Designing a nanobody against ribosomal protein bS20

The site on bS20, a small ribosomal subunit protein from Lactobacillaceae, poses a problem of mixed chemistry. Its helices and short C-terminal tail set acidic and basic side chains close to nonpolar ones, so a binder has to cover the greasy patches without leaving nearby charges buried and unpaired. All structures and binding outcomes here come from computation, not measurement.

Target sequence: MPVIKSAIERMRTNEEARKKNASQKNEMRSAIKKFEKAEASGADDLDSAYRDAVAAIDHAKSKGLIKANNANRKKSHLANRLAKNDN

Starting nanobody (VHH): EVQLVESGGGLVQAGGSLRLSCAASGSISDMNLLRWYRQAPGKQRELVASITSGGITKYVDSVKGRFTISRDNAENTLYLQMNSLKPEDTAVYYCWDMDADSSAREYWGQGTQVTVSS

Modelled complex:
Amino acid sequence: MPVIKSAIERMRTNEEARKKNASQKNEMRSAIKKFEKAEASGADDLDSAYRDAVAAIDHAKSKGLIKANNANRKKSHLANRLAKNDN
Amino acid sequence: EVQLVESGGGLVQAGGSLRLSCAASGSISDMNLLRWYRQAPGKQRELVASITSGGITKYVDSVKGRFTISRDNAENTLYLQMNSLKPEDTAVYYCWDMDADSSAREYWGQGTQVTVSS
Repeated sequence: MPVIKSAIERMRTNEEARKKNASQKNEMRSAIKKFEKAEASGADDLDSAYRDAVAAIDHAKSKGLIKANNANRKKSHLANRLAKNDN
Repeated sequence: EVQLVESGGGLVQAGGSLRLSCAASGSISDMNLLRWYRQAPGKQRELVASITSGGITKYVDSVKGRFTISRDNAENTLYLQMNSLKPEDTAVYYCWDMDADSSAREYWGQGTQVTVSS
């Protein structure tokens, strides 16, 4: 029955998308956490960690995993923290 | 694509003032962190000042009290008011922005020359 096979294929495709979306969000959260750890330890390469975190946030936004306002708030928080560490 | 254009540089005597501008155009919308850098002949590019969209500012010690960074979010323009200029401030001044909508890209202006004569 084509209908039953189509439903199974849709279920598999939906599960694959769900897993990919969760993994991409975890990549964003991991990049943000890496920046926070670099900030706390006074790492010399904080600019690089900031750029990586911003890129991960923008990537999640471009994939529709977070909304534009959420992405902007996250980036604004990171920018404020980086600026406080500028010397 | 973001385009940054600096202006306001020139030749000024020590003790004088200049105001640098950096106009941002293109598809960028956020500008969460903006910076001025400078590069003197034979030296590495150094951070001069930074400002966030929330108004947090920072300065390198050598310019504190003399330089003021500011921004006009409505005009997408970054400023650097430079007072009490010294010959050691002579450099090419660059504005810096990170593209909010792409993978960790950073954008630099072409630079504007500031020359302070004694």

Numbering runs sequentially along each chain and follows no antibody scheme. Mutated positions always belong to the binder. Each variant is built on, and compared with, the best design so far, called the reference.

The starting design is the first reference. Its L33 and M98 lie against the target's Y50, its CDR2 follows the target from A79 to D86, and its R35 and E106 form salt bridges.

The first variant carries N to I at position 32 and S to L at position 50, and the predicted effect on binding is strongly negative. In the reference, N32 in CDR1 rests against the target's K75, and S50 in CDR2 hydrogen bonds to the target's D86. Leucine cannot donate that bond and may crowd the carboxylate. The variant yields no reliable complex, so this explanation is inferred from the old contacts.

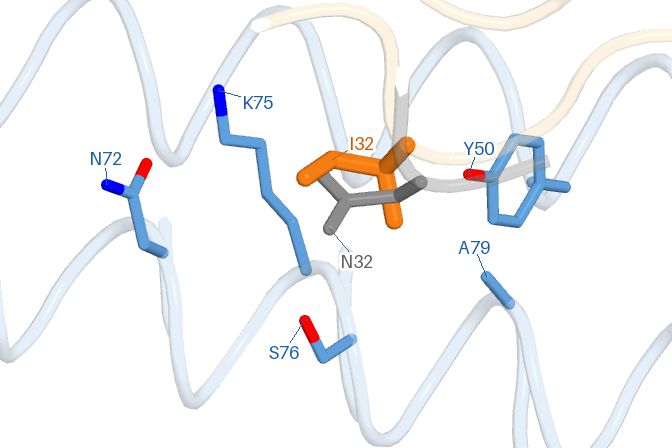
The N to I mutation at position 32 near the target's N72, K75 and S76, with the old side chain gray, the new one orange and target residues blue. The close-ups each come from a single predicted structure, whose polar contacts are dashed; only those that persist from model to model count as bonds in the text.

With L to M at position 33 and D to P at position 99, the binder is predicted to bind far worse than the reference. L33 in CDR1 sits against the target's Y50 and L82, while D99 in CDR3 only grazes the target's D58. Methionine is more flexible than leucine, and proline restricts the loop backbone. Either could explain why the model finds no dependable placement.

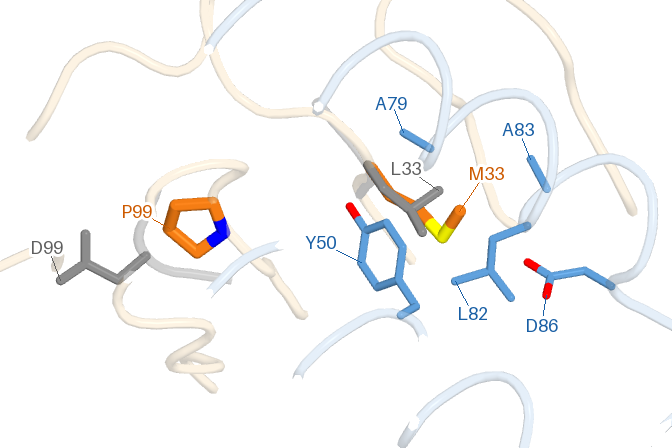
L to M at position 33 and D to P at position 99, overlaid on the reference pose, with the target's Y50, A79 and L82.

The binder carrying M to I at position 31, I to V at position 56 and S to G at position 103 shows a predicted gain in affinity. Position 31 makes no lasting contact before or after, and V56 keeps isoleucine's packing against the target's N80 and K84. G103 forms a backbone hydrogen bond to the target's D58, where serine had no stable contact, and the binder's A104 now reaches the target's V54. Glycine's flexibility may let CDR3 settle closer, although the mutations are not tested separately. This variant becomes the reference.

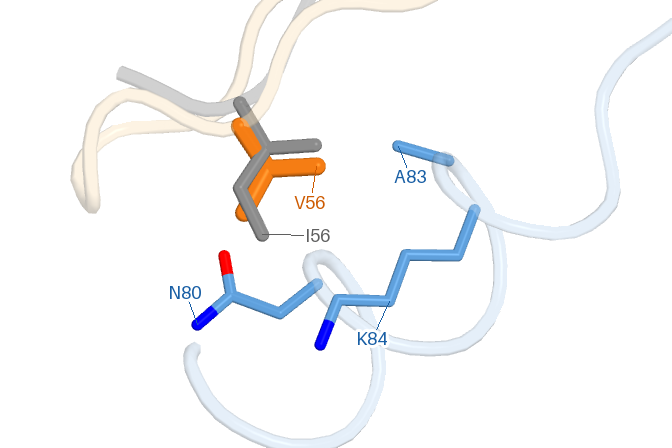
I to V at position 56, beside the target's N80, A83 and K84.

When the binder takes G to A at position 54 and A to V at position 100, its predicted affinity falls sharply. The binder's G54 only brushes the target's N80, while A100 lies against the target's K75 and hydrogen bonds to it through the backbone. Both mutations add bulk where a loop may need to stay close, and no convincing complex emerges.

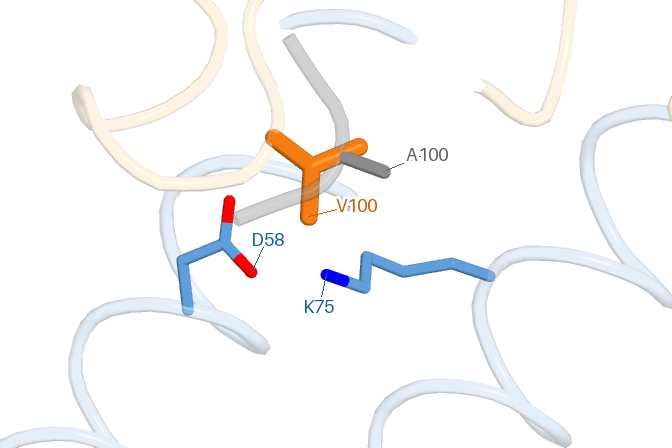
A to V at position 100, with the target's D58 and K75.

The computed effect of L to H at position 33 with A to S at position 100 is highly detrimental. Histidine brings a polar ring to the spot where leucine meets the target's Y50 and L82, and serine adds a hydroxyl where alanine meets the target's K75. Burying unpaired polar groups is a plausible cost, but the variant's placement is too uncertain to show it.

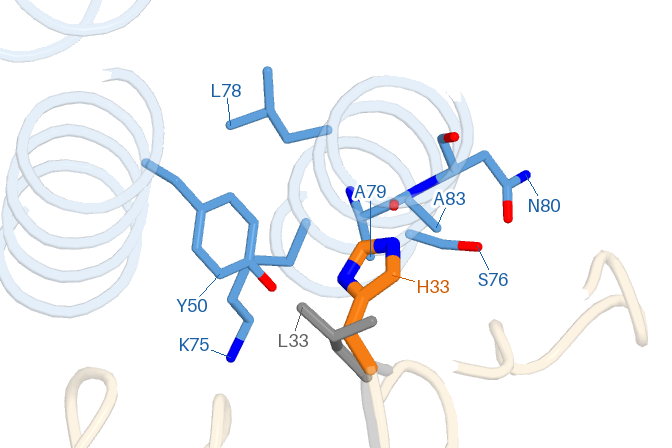
L to H at position 33, overlaid on the reference pose, near the target's Y50, A79 and A83.

For R to S at position 35 and S to T at position 50, the predicted effect is strongly negative. The binder's R35 forms salt bridges with the target's D47 and D86, which serine has neither the reach nor the charge to replace. Threonine keeps the hydroxyl that S50 offers to D86 but adds a methyl. The model cannot place this variant reliably, and the lost charge is the likelier cause.

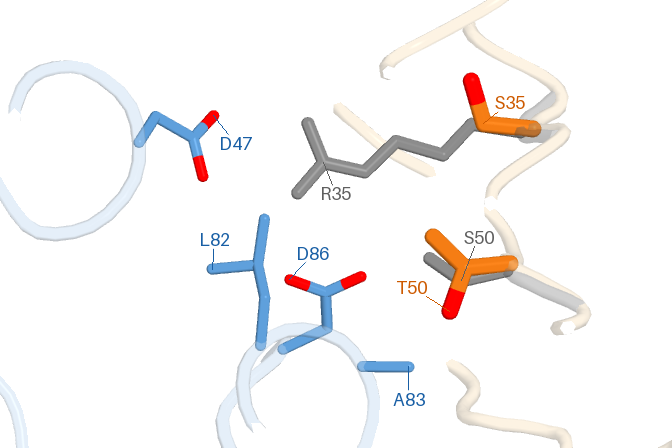
R to S at position 35 and S to T at position 50, overlaid on the reference pose, with the target's D47 and D86.

Relative to the reference, the variant with G to L at position 54 and S to E at position 102 is expected to bind much worse. The old residues only skim the target, at N80 and D58 respectively, so lost contacts do not explain the absence of a credible complex. The CDR2 turn may need glycine, or the new glutamate may be repelled by D58.

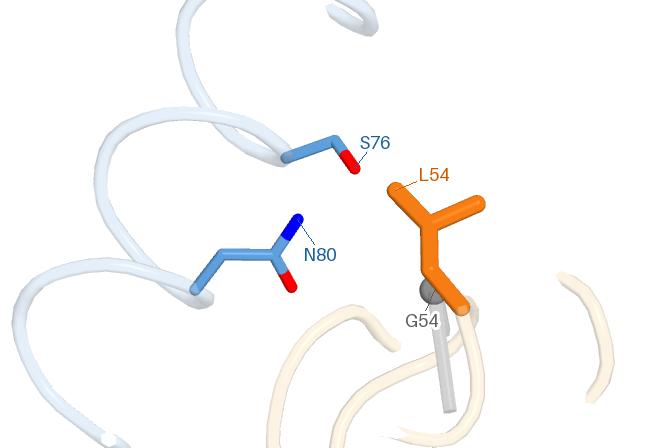
G to L at position 54, near the target's S76 and N80.

The binder carrying R to L at position 35 and T to I at position 52 shows a large predicted loss of affinity. T52 in CDR2 lies against the target's A79 and N80 and hydrogen bonds to N80. Isoleucine keeps the branching without the hydroxyl, while leucine cannot pair with the target's D47 and D86. Both changes remove polar partners, which may be why no settled arrangement appears.

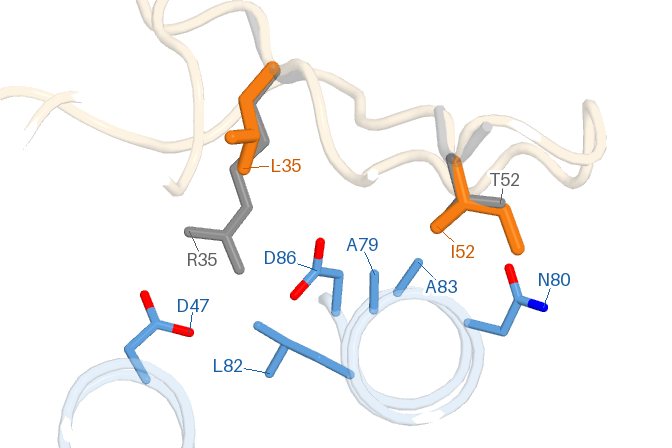
T to I at position 52 and R to L at position 35, overlaid on the reference pose, with the target's D47, N80 and D86.

With L to I at position 33 and E to D at position 106, predicted affinity drops steeply. Isoleucine reshapes the side chain facing the target's Y50 and L82 but stays nonpolar. Aspartate keeps the charge of E106, yet it is a carbon shorter and may fall short of the salt bridge to the target's R51. With no trustworthy complex, this pair alone cannot show which conservative change is costly.

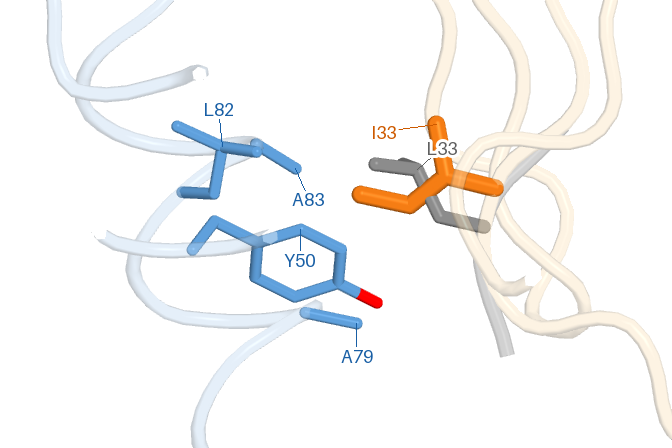
L to I at position 33, with the target's Y50, A79, L82 and A83.

The modelled effect of L to R at position 33 and T to S at position 52 is very unfavorable. Arginine puts a long, charged side chain where leucine covers the target's Y50 and L82. Serine could still bond to the target's N80 but lacks threonine's methyl for packing. The binder's position becomes uncertain, and charge on the nonpolar patch is the more obvious suspect.

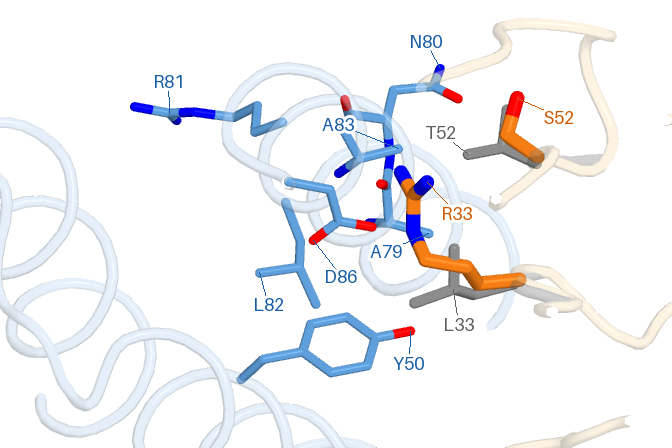
L to R at position 33 and T to S at position 52, overlaid on the reference pose, with the target's Y50, N80 and L82.

Combining T to Y at position 52 with M to G at position 98 has a strongly negative predicted effect. Tyrosine may be too large for threonine's place beside the target's A79 and N80. Glycine removes the CDR3 side chain that covers the target's Y50 and R51. Crowding, a cavity or both could account for the lack of a well-defined complex.

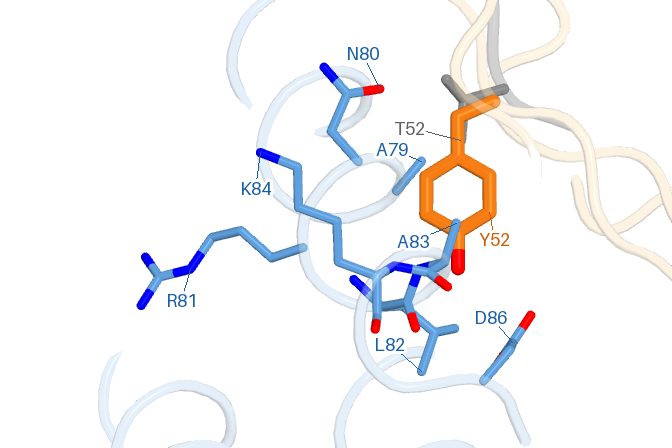
T to Y at position 52, overlaid on the reference pose, near the target's A79, N80 and A83.

A variant with N to D at position 32, R to Y at position 35 and S to D at position 102 is predicted to bind far worse than the reference. N32 rests against the target's K75 and S76, so an acid there might seem suitable. However, tyrosine gives up the salt bridges to the target's D47 and D86, and D102 puts negative charge near the target's D58. The model offers no firm placement, perhaps because the binder now matches these acids poorly.

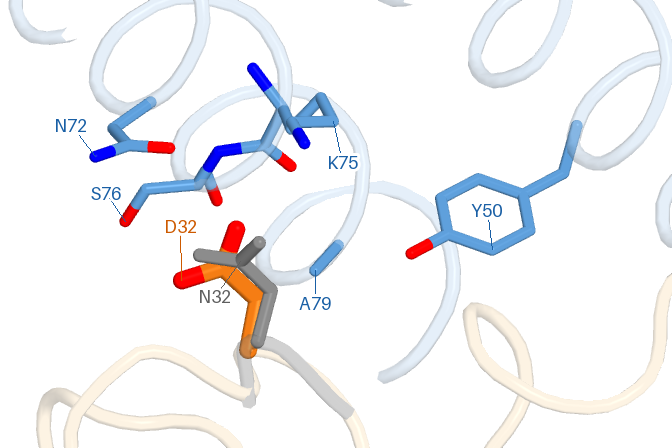
N to D at position 32, overlaid on the reference pose, with the target's N72, K75 and S76.

The binder carrying R to I at position 35 and G to F at position 103 shows a heavy loss of computed affinity, with no reliable complex. Isoleucine again leaves the target's D47 and D86 without their arginine. Phenylalanine adds a large ring where the G103 backbone bonds to the target's D58, and may push the loop away.

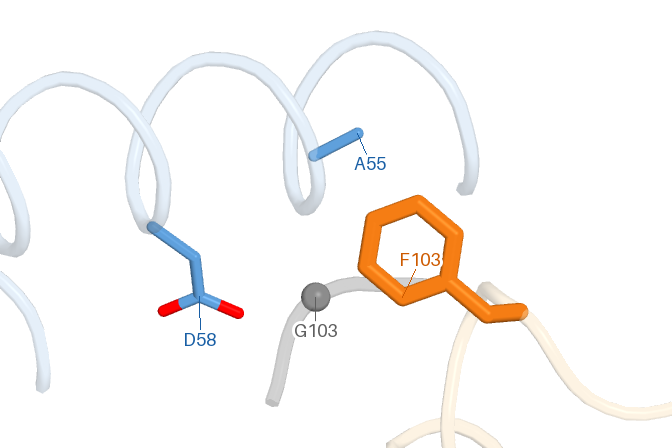
G to F at position 103, overlaid on the reference pose, beside the target's A55 and D58.

When the binder takes S to D at position 53 and D to E at position 99, predicted affinity falls a long way. S53 makes only slight contact with the target's S76, as does D99 with the target's D58. Such marginal contacts do not explain why the binder loses a defined placement, though loop shape or the positioning of negative charge could matter.

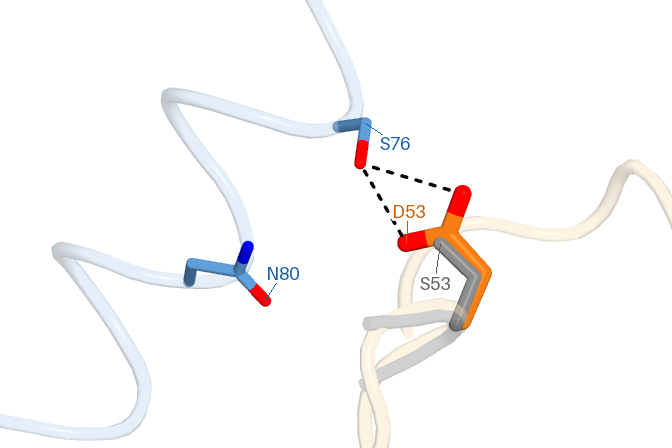
S to D at position 53, near the target's S76 and N80.

The predicted effect of N to T at position 32 and D to N at position 101 is severely detrimental. Threonine puts a branched side chain where asparagine meets the target's K75 and S76. The neutral N101 cannot keep aspartate's salt bridge to the target's K61. No dependable structure is available to tell these changes apart.

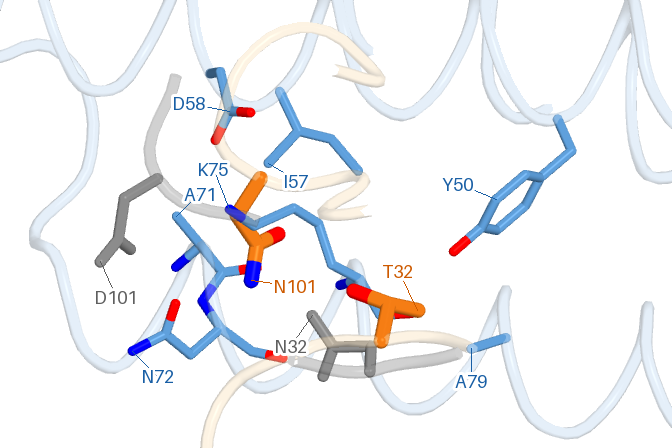
N to T at position 32 and D to N at position 101, overlaid on the reference pose, with the target's D58, N72 and K75.

For L to I at position 33 and D to S at position 101, the predicted effect is positive. I33 keeps leucine's contacts with the target's Y50 and L82 and adds A79. S101 gives up the bridge to the target's K61 and lightly touches K75. Elsewhere, the binder's I31 gains the target's N72 and K75, and its L47 gains the target's N87. The binder's N32 loses its packing against K75, and its T52 no longer packs against A79 or N80.

Neither mutation can take sole credit, but the result clarifies earlier variants. Isoleucine is acceptable at position 33, which points to the shortened acid at position 106 as the problem in their pairing. The K61 bridge is dispensable here, so its loss alone is unlikely to explain the N101 variant. This variant becomes the reference.

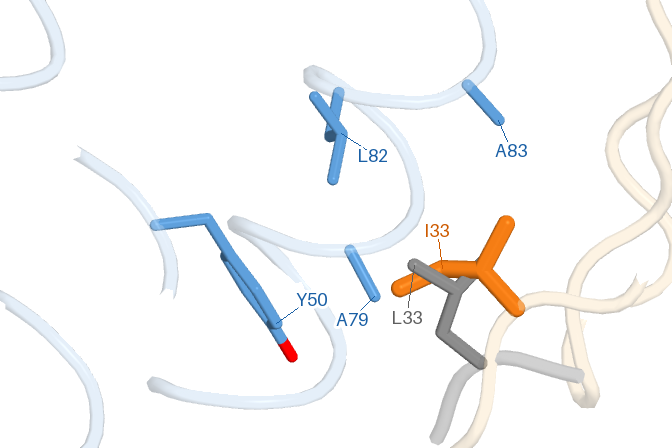
L to I at position 33, beside the target's Y50, A79, L82 and A83.

Relative to that reference, the variant with L to M at position 34 and T to I at position 57 is predicted to bind better. Neither position has a lasting target contact before or after, so any effect is presumably indirect, perhaps through the support of CDR1 and CDR2. The binder's I33 trades the target's A79 for A83, its M98 gains the target's R51, and its A100 gains the target's V54. Both mutations are kept.

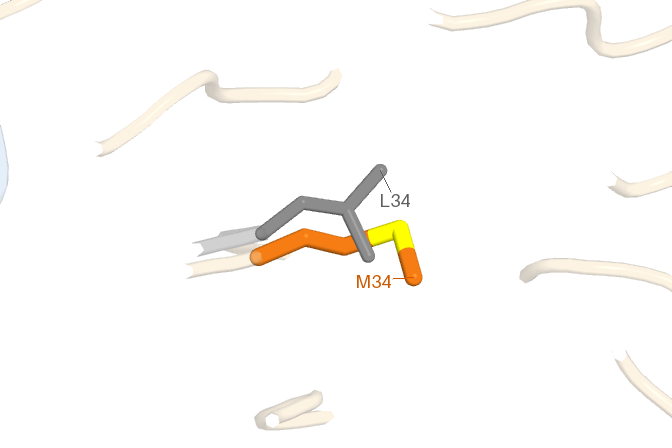
L to M at position 34, with no target residue close enough to be drawn.

This last variant is the best design overall, with a confidently modelled interface and much better predicted binding than the start. It carries the new residues I31, I33, M34, V56, I57, S101 and G103.

Final sequence: EVQLVESGGGLVQAGGSLRLSCAASGSISDINIMRWYRQAPGKQRELVASITSGGVIKYVDSVKGRFTISRDNAENTLYLQMNSLKPEDTAVYYCWDMDASSGAREYWGQGTQVTVSS

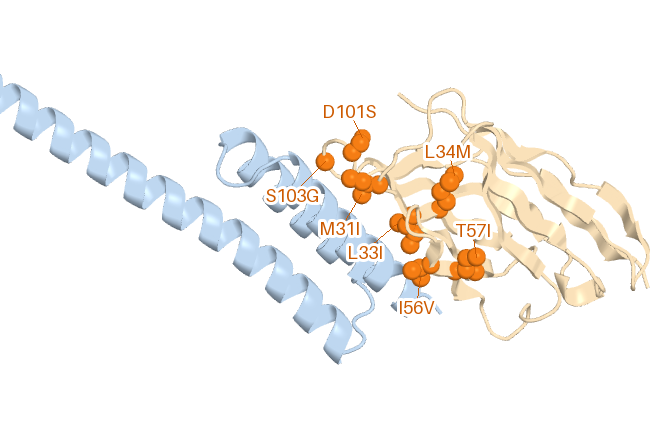
The whole final complex, with the target pale blue, the binder pale orange and side chains that differ from the start as orange spheres.

The predictions favor a binder that covers the target's nonpolar surface and pairs the charges around it, although the grouped mutations make each single preference an inference. Binder position 33 suits a branched aliphatic side chain against the target's L82 and A83, and M98 covers the target's Y50 and R51. I31 and V56 add packing against the target's K75 and K84, respectively. The target's D47 and D86 favor arginine at binder position 35, with S50 and K58 also bonding to D86. The target's N80 favors the hydroxyl of T52, and its R51 favors the full reach of E106.

In CDR3, the predictions favor small residues at positions 100, 101, 103 and 104, which let the loop lie against the target's V54 and bond through its backbone to the target's D58 and K75. They argue against replacing R35, putting polar or charged groups at position 33, enlarging G54 or G103, shortening E106, or adding an acid at position 102 near the target's D58.